Mutating a helical minibinder against a bacterial DUF6922 protein

The target was a bacterial DUF6922 domain-containing protein, and the sequence used may represent just one domain of it. The binding site lay on its helices, where hydrophobic side chains sat among polar and positively charged ones.

Target sequence: MQLSNTAFWDVDMAKMDEDQHADFIIARVFQYGLMSDIKAVIKHYDAQTINQALKNYRGLNRQTVNFAKVLGYL

Starting binder, 84 residues: NHLSKAEIAAHVAALRKLAEELAKQLMADPSFTLAQKKEIVSKLFEYLSGVIEDLRDGEITFDEAKRYIAGNMEKLMELARDDQ

Here is the predicted structure of the unmutated complex.
Amino acid sequence: MQLSNTAFWDVDMAKMDEDQHADFIIARVFQYGLMSDIKAVIKHYDAQTINQALKNYRGLNRQTVNFAKVLGYL
Amino acid sequence: NHLSKAEIAAHVAALRKLAEELAKQLMADPSFTLAQKKEIVSKLFEYLSGVIEDLRDGEITFDEAKRYIAGNMEKLMELARDDQ
Repeated sequence: MQLSNTAFWDVDMAKMDEDQHADFIIARVFQYGLMSDIKAVIKHYDAQTINQALKNYRGLNRQTVNFAKVLGYL
Repeated sequence: NHLSKAEIAAHVAALRKLAEELAKQLMADPSFTLAQKKEIVSKLFEYLSGVIEDLRDGEITFDEAKRYIAGNMEKLMELARDDQ
């Protein structure tokens, strides 16, 4: 899975694990990522994983929540 | 804690008109199939309902609501293009 650093300005991306850090990766990408990053996350993770990540993340802005609901993840 | 009842109704009407104009532009766009157009329009109006709720609750301004509707339409179109 290839991601830009747009949503990850404050972390070392080489240390991110797609499985261990899935919740963090998904939430950051949905809130701050490029559309290319959002597409990569949707392709890589199943809907249940995305749903759980977005439910667990505190502080999603309202437009991100509305967008995720429309796509069926919330 | 926000706009009068009449102001909110006028803003809601303007937001619906904006969504309708964006849907009309999409329907004229030959780069999308009819199935894609129907799905995008359905999701746009579902998103509009959420934006209207946020506006009525005083959580967002009218200018923000307009930007969110237009921005969400762009996102929905981009996702549909990449599926094909």

All structures and effects on binding described here came from prediction, and none was measured. The hydrophobic part of the site comprised target Met35, Ile38, Phe67, Val70 and Leu71, and the polar part Lys39, Arg62, Gln63, Asn66 and Lys69. The starting binder met it with helix 2, helix 3 and the loop between them. Every mutation below was made in the binder and compared with the working design, the best one up to that point.

Trial 1. Glu78Asp was favored by the calculation and was carried forward. The glutamate, on helix 3, had rested against target Met35 and Lys39 and formed a salt bridge with the lysine. Aspartate, shorter by a methylene, kept the salt bridge while giving up the packing. The charge pairing evidently survived the shortening, but the contacts did not explain the gain.

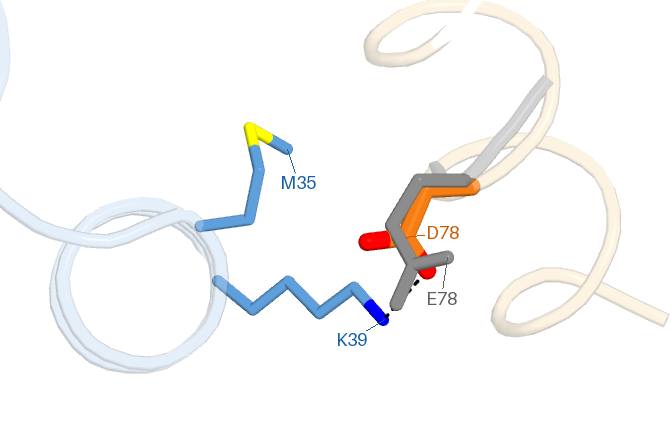
Glu78Asp beside target Met35 and Lys39, with the old side chain in gray, the new one in orange and target residues in blue. Here and below, any dashes link polar atoms that lie close in one sampled model; the text goes by what most predictions agree on, which may be fewer bonds.

Trial 2. With Asn72Leu, computed binding went up, and the leucine joined the working design. Asparagine at this helix 3 position had only grazed target Phe67, whereas leucine settled against the ring. A nonpolar side chain was probably a better partner for that aromatic surface than an amide, enough to outweigh the loss of binder Leu79's contact with the same phenylalanine.

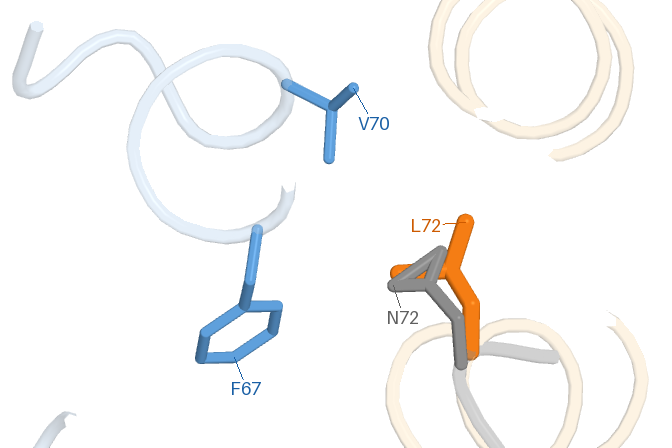
Asn72Leu with target Phe67 and Val70.

Trial 3. Asp54Tyr was predicted to be strongly deleterious. From helix 2, the aspartate had lain against target Arg62, formed a salt bridge with it and hydrogen-bonded to target Asn66. The variant could not be placed on the target with confidence, so its contacts were unknown. Presumably a bulky, neutral ring could not replace a small carboxylate that served both polar partners. Asp54 stayed.

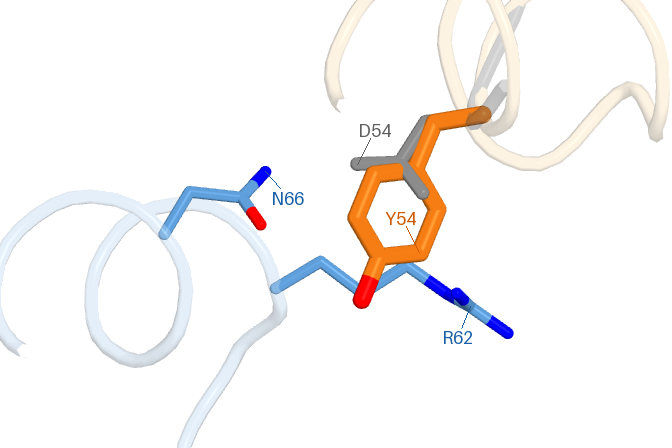
Asp54Tyr laid onto the earlier design's pose, with target Arg62 and Asn66.

Trial 4. Tyr47Phe underperformed in silico by a wide margin and was dropped. The tyrosine on helix 2 had spanned target Asn66, Phe67 and Val70. Phenylalanine still reached Asn66 and Val70 but lost Phe67. Since the two side chains differ only by a hydroxyl, that group may have supplied extra reach or helped orient the ring, although no hydrogen bond to the target had been seen for it.

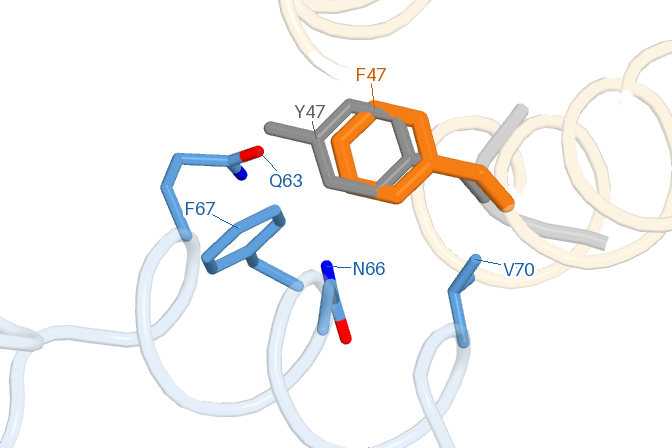
Tyr47Phe with target Gln63, Asn66, Phe67 and Val70.

Trial 5. For Leu79Gln, the predicted effect was strongly negative. The leucine on helix 3 had nestled against target Met35 and Leu71, and with glutamine no reliable binding arrangement emerged. An amide is costly to bury between nonpolar side chains that offer it little hydrogen bonding, which was the likely trouble. The working design kept Leu79.

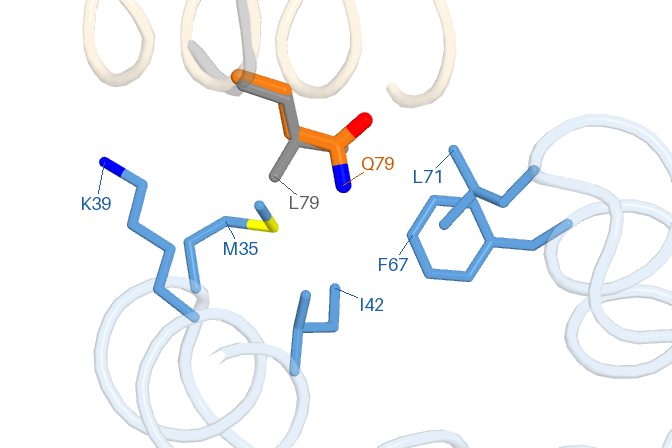
Leu79Gln superposed on the earlier design's pose, with target Met35, Lys39, Ile42, Phe67 and Leu71.

Trial 6. Lys75Arg raised computed binding sharply and was adopted. Both lysine and arginine at this helix 3 position lay against target Met35 and Phe67, so the partners and the charge were unchanged. The broad, flat guanidinium group may have covered the methionine and the aromatic ring better than a lysine tip could. Ile60 in the binder's loop also came into contact with target Arg62, suggesting a small adjustment in the overall fit.

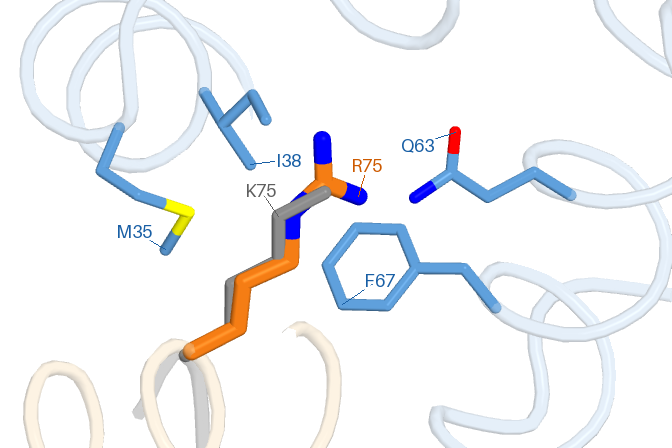
Lys75Arg with target Met35, Ile38, Gln63 and Phe67.

Trial 7. Leu72His was heavily disfavored by the calculation, and leucine was retained. Where leucine had made a hydrophobic contact with target Phe67, histidine left the placement of the whole binder uncertain. Imidazole can stack with aromatic rings, but it is also polar and rigid, and here it probably matched the space less well than a branched aliphatic group.

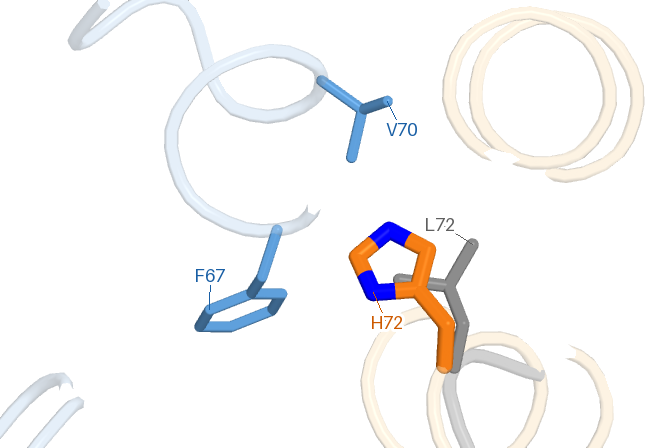
Leu72His overlaid on the earlier design's pose, with target Phe67 and Val70.

Trial 8. Tyr68Ser was predicted to be neutral. The tyrosine on helix 3 had leaned on target Gln63, which the much smaller serine only brushed. That so large a side chain could go with so little effect suggested that this contact contributed little, in contrast to the tyrosine at binder position 47. With nothing gained, Tyr68 remained.

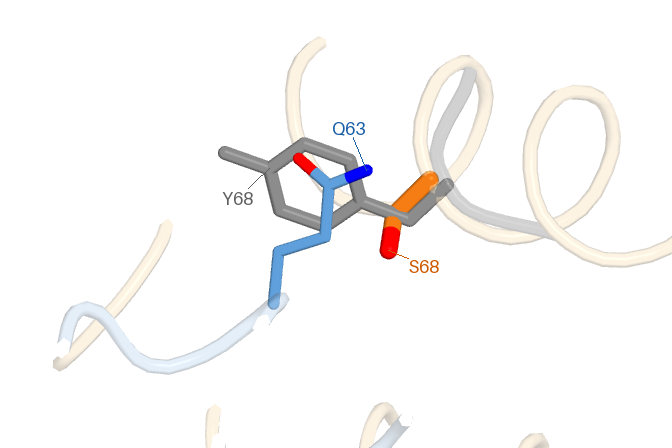
Tyr68Ser next to target Gln63.

Trial 9. Asp78Ala sent computed binding steeply down and was not kept. Alanine could not form the salt bridge to target Lys39 and made only glancing contact with that residue and target Met35. Binder Leu79 also lost a contact it had by then made with Lys39, and binder Ile60 parted from target Arg62. The carboxylate therefore seemed to help seat the binder beyond its own immediate neighborhood.

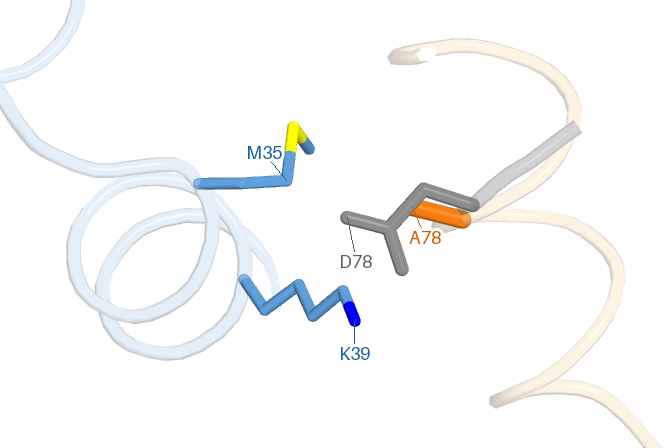
Asp78Ala with target Met35 and Lys39.

Trial 10. The predicted effect of Glu46Asn was large and negative, so the glutamate stayed. It had reached from helix 2 to lie against target Val70, while the shorter, neutral asparagine held no lasting contact with the target. Elsewhere, binder Tyr47 lost target Phe67, Ile60 lost Arg62, and Leu79 lost Lys39. Binder Tyr68 gained a hydrogen bond to target Gln63 and Asp78 gained packing against Lys39, apparently without compensating. The interface seemed to have shifted, though the effects of length and charge could not be separated.

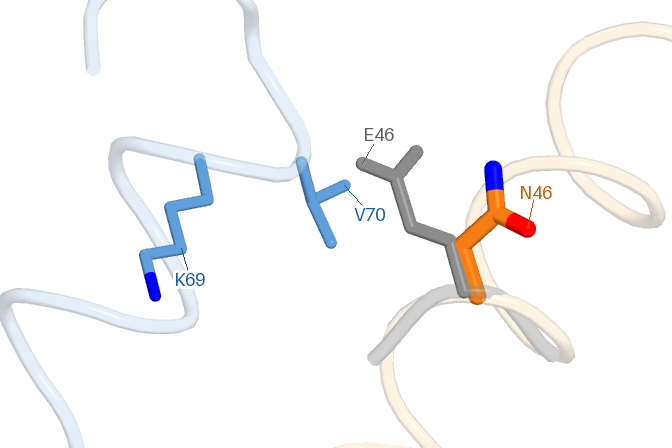
Glu46Asn with target Lys69 and Val70.

Trial 11. Gly71Asp outperformed the working design in silico and replaced it. Glycine at this helix 3 position had made no consistent contact with the target, whereas aspartate hydrogen-bonded to target Gln63. A carboxylate is a good acceptor for a glutamine amide, and the new bond plausibly accounted for the gain. Replacing a flexible glycine may also have steadied the helix.

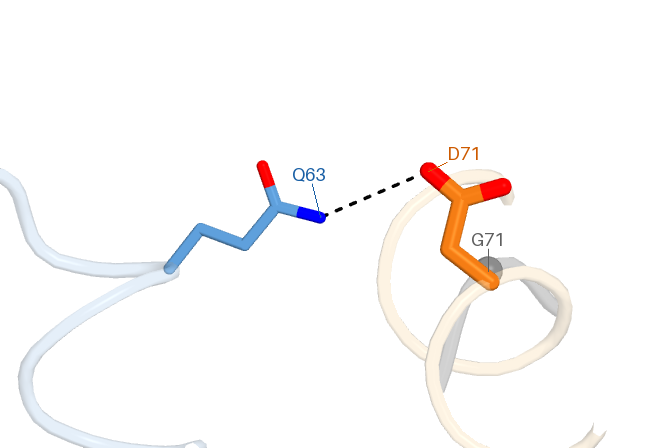
Gly71Asp next to target Gln63.

Trial 12. Leu72Met lowered computed binding and was set aside. Methionine preserved the contact with target Phe67, and binder Lys43 even gained a hydrogen bond to the backbone of target Val70, so the contacts alone did not account for the decline. Taken with asparagine and histidine, the result suggested that leucine's compact, branched shape mattered along with its hydrophobicity.

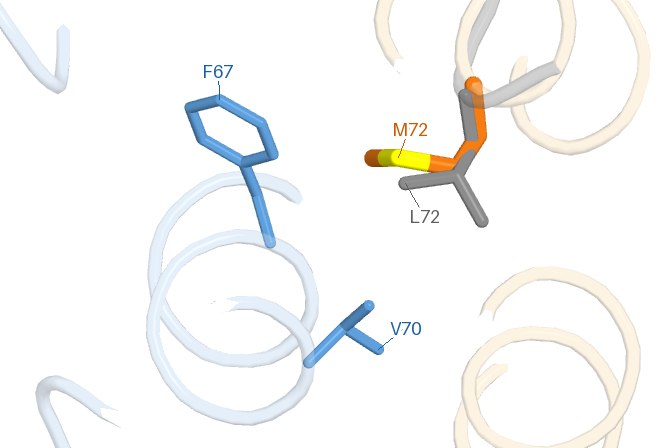
Leu72Met with target Phe67 and Val70.

Trial 13. Leu76Trp was strongly disfavored by the calculation. The leucine on helix 3 had been only marginally in contact with target Leu71, and the tryptophan variant yielded no trustworthy model of the complex. The indole may have been too large for the space, crowding either the target or the binder's own helices. Leu76 was left in place.

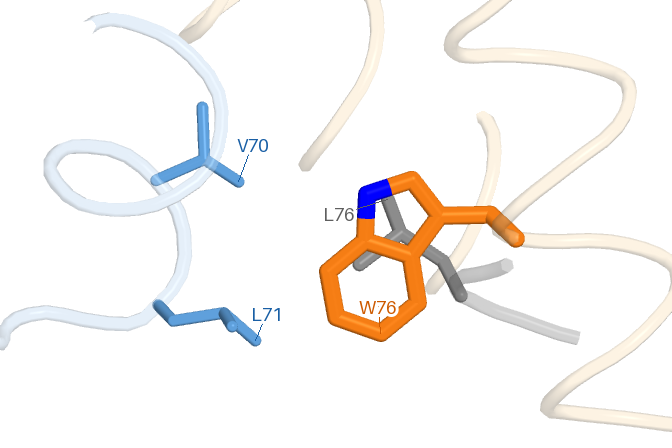
Leu76Trp laid onto the earlier design's pose, with target Val70 and Leu71.

Trial 14. Asp78Glu, which restored the starting residue, left computed binding essentially unchanged, and aspartate was kept. By this stage the aspartate touched target Met35 as well as forming its salt bridge with target Lys39. Glutamate did both and added packing against the lysine. Aspartate's advantage in the first trial thus appeared to depend on the surrounding sequence, with either acid now serving.

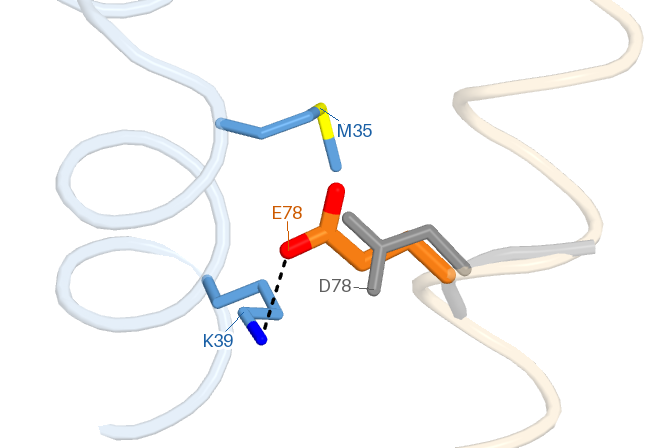
Asp78Glu with target Met35 and Lys39.

Trial 15. Ile60Tyr was neither favored nor disfavored by the calculation. The loop isoleucine had rested on target Arg62, while tyrosine only skimmed Arg62 and Asn66, and the hydrogen bond from binder Asp71 to target Gln63 disappeared. Neither change carried an evident net cost, which suggested a tolerant loop position and cautioned against giving that hydrogen bond all the credit for Gly71Asp. Ile60 stayed.

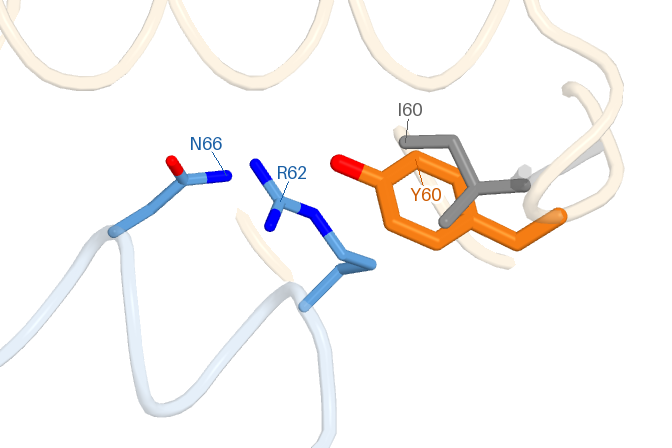
Ile60Tyr with target Arg62 and Asn66.

Trial 16. Asp78Arg underperformed severely in silico and was discarded. Arginine maintained the contact with target Met35 but lost the salt bridge, putting a positive charge near target Lys39, where repulsion would be expected. Both acids had done well here and both alanine and arginine poorly, so negative charge looked like the feature that counted.

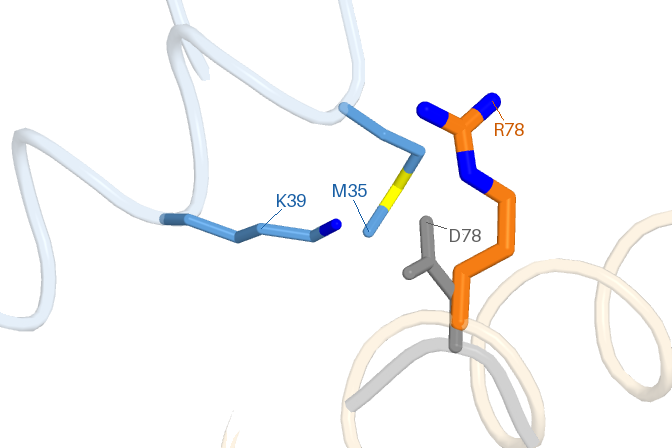
Asp78Arg with target Met35 and Lys39.

The best design overall was the one reached in trial 11, carrying Gly71Asp + Asn72Leu + Lys75Arg + Glu78Asp, all on helix 3. It far outperformed the starting binder in silico, and its interface was predicted with confidence.

Final binder: NHLSKAEIAAHVAALRKLAEELAKQLMADPSFTLAQKKEIVSKLFEYLSGVIEDLRDGEITFDEAKRYIADLMERLMDLARDDQ

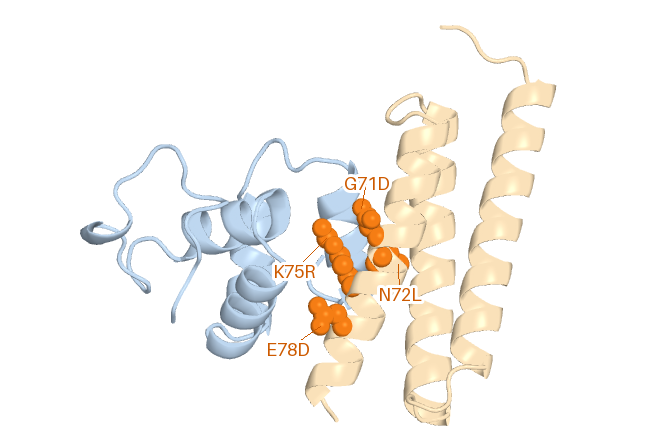
The whole final complex, with the target in pale blue, the binder in pale orange and side chains that differ from the start as orange spheres.

For the target's hydrophobic patch, the predictions favored closely fitted side chains. On the binder, this meant leucine at position 72 against Phe67, arginine at 75 across Met35 and Phe67, and leucine at 79 against Met35 and Leu71. From helix 2, they favored tyrosine at 47 over target Asn66, Phe67 and Val70, and glutamate at 46 beside Val70.

Around that patch, the predictions favored acids facing the target's basic and amide groups: aspartate at binder position 54 for Arg62 and Asn66, aspartate at 71 near Gln63, and either acid at 78 for Lys39. Binder Lys43, Glu59 and Asp82 also contacted the target but were never varied, while positions 60 and 68 each tolerated the one substitution tried.

The changes to avoid in the binder, according to the predictions, were removing or reversing the charge at 78, placing polar side chains at 72 or 79, and introducing bulky aromatics at 54 or 76. Even modest departures from the favored residues, such as phenylalanine at 47, asparagine at 46 or methionine at 72, reduced computed binding.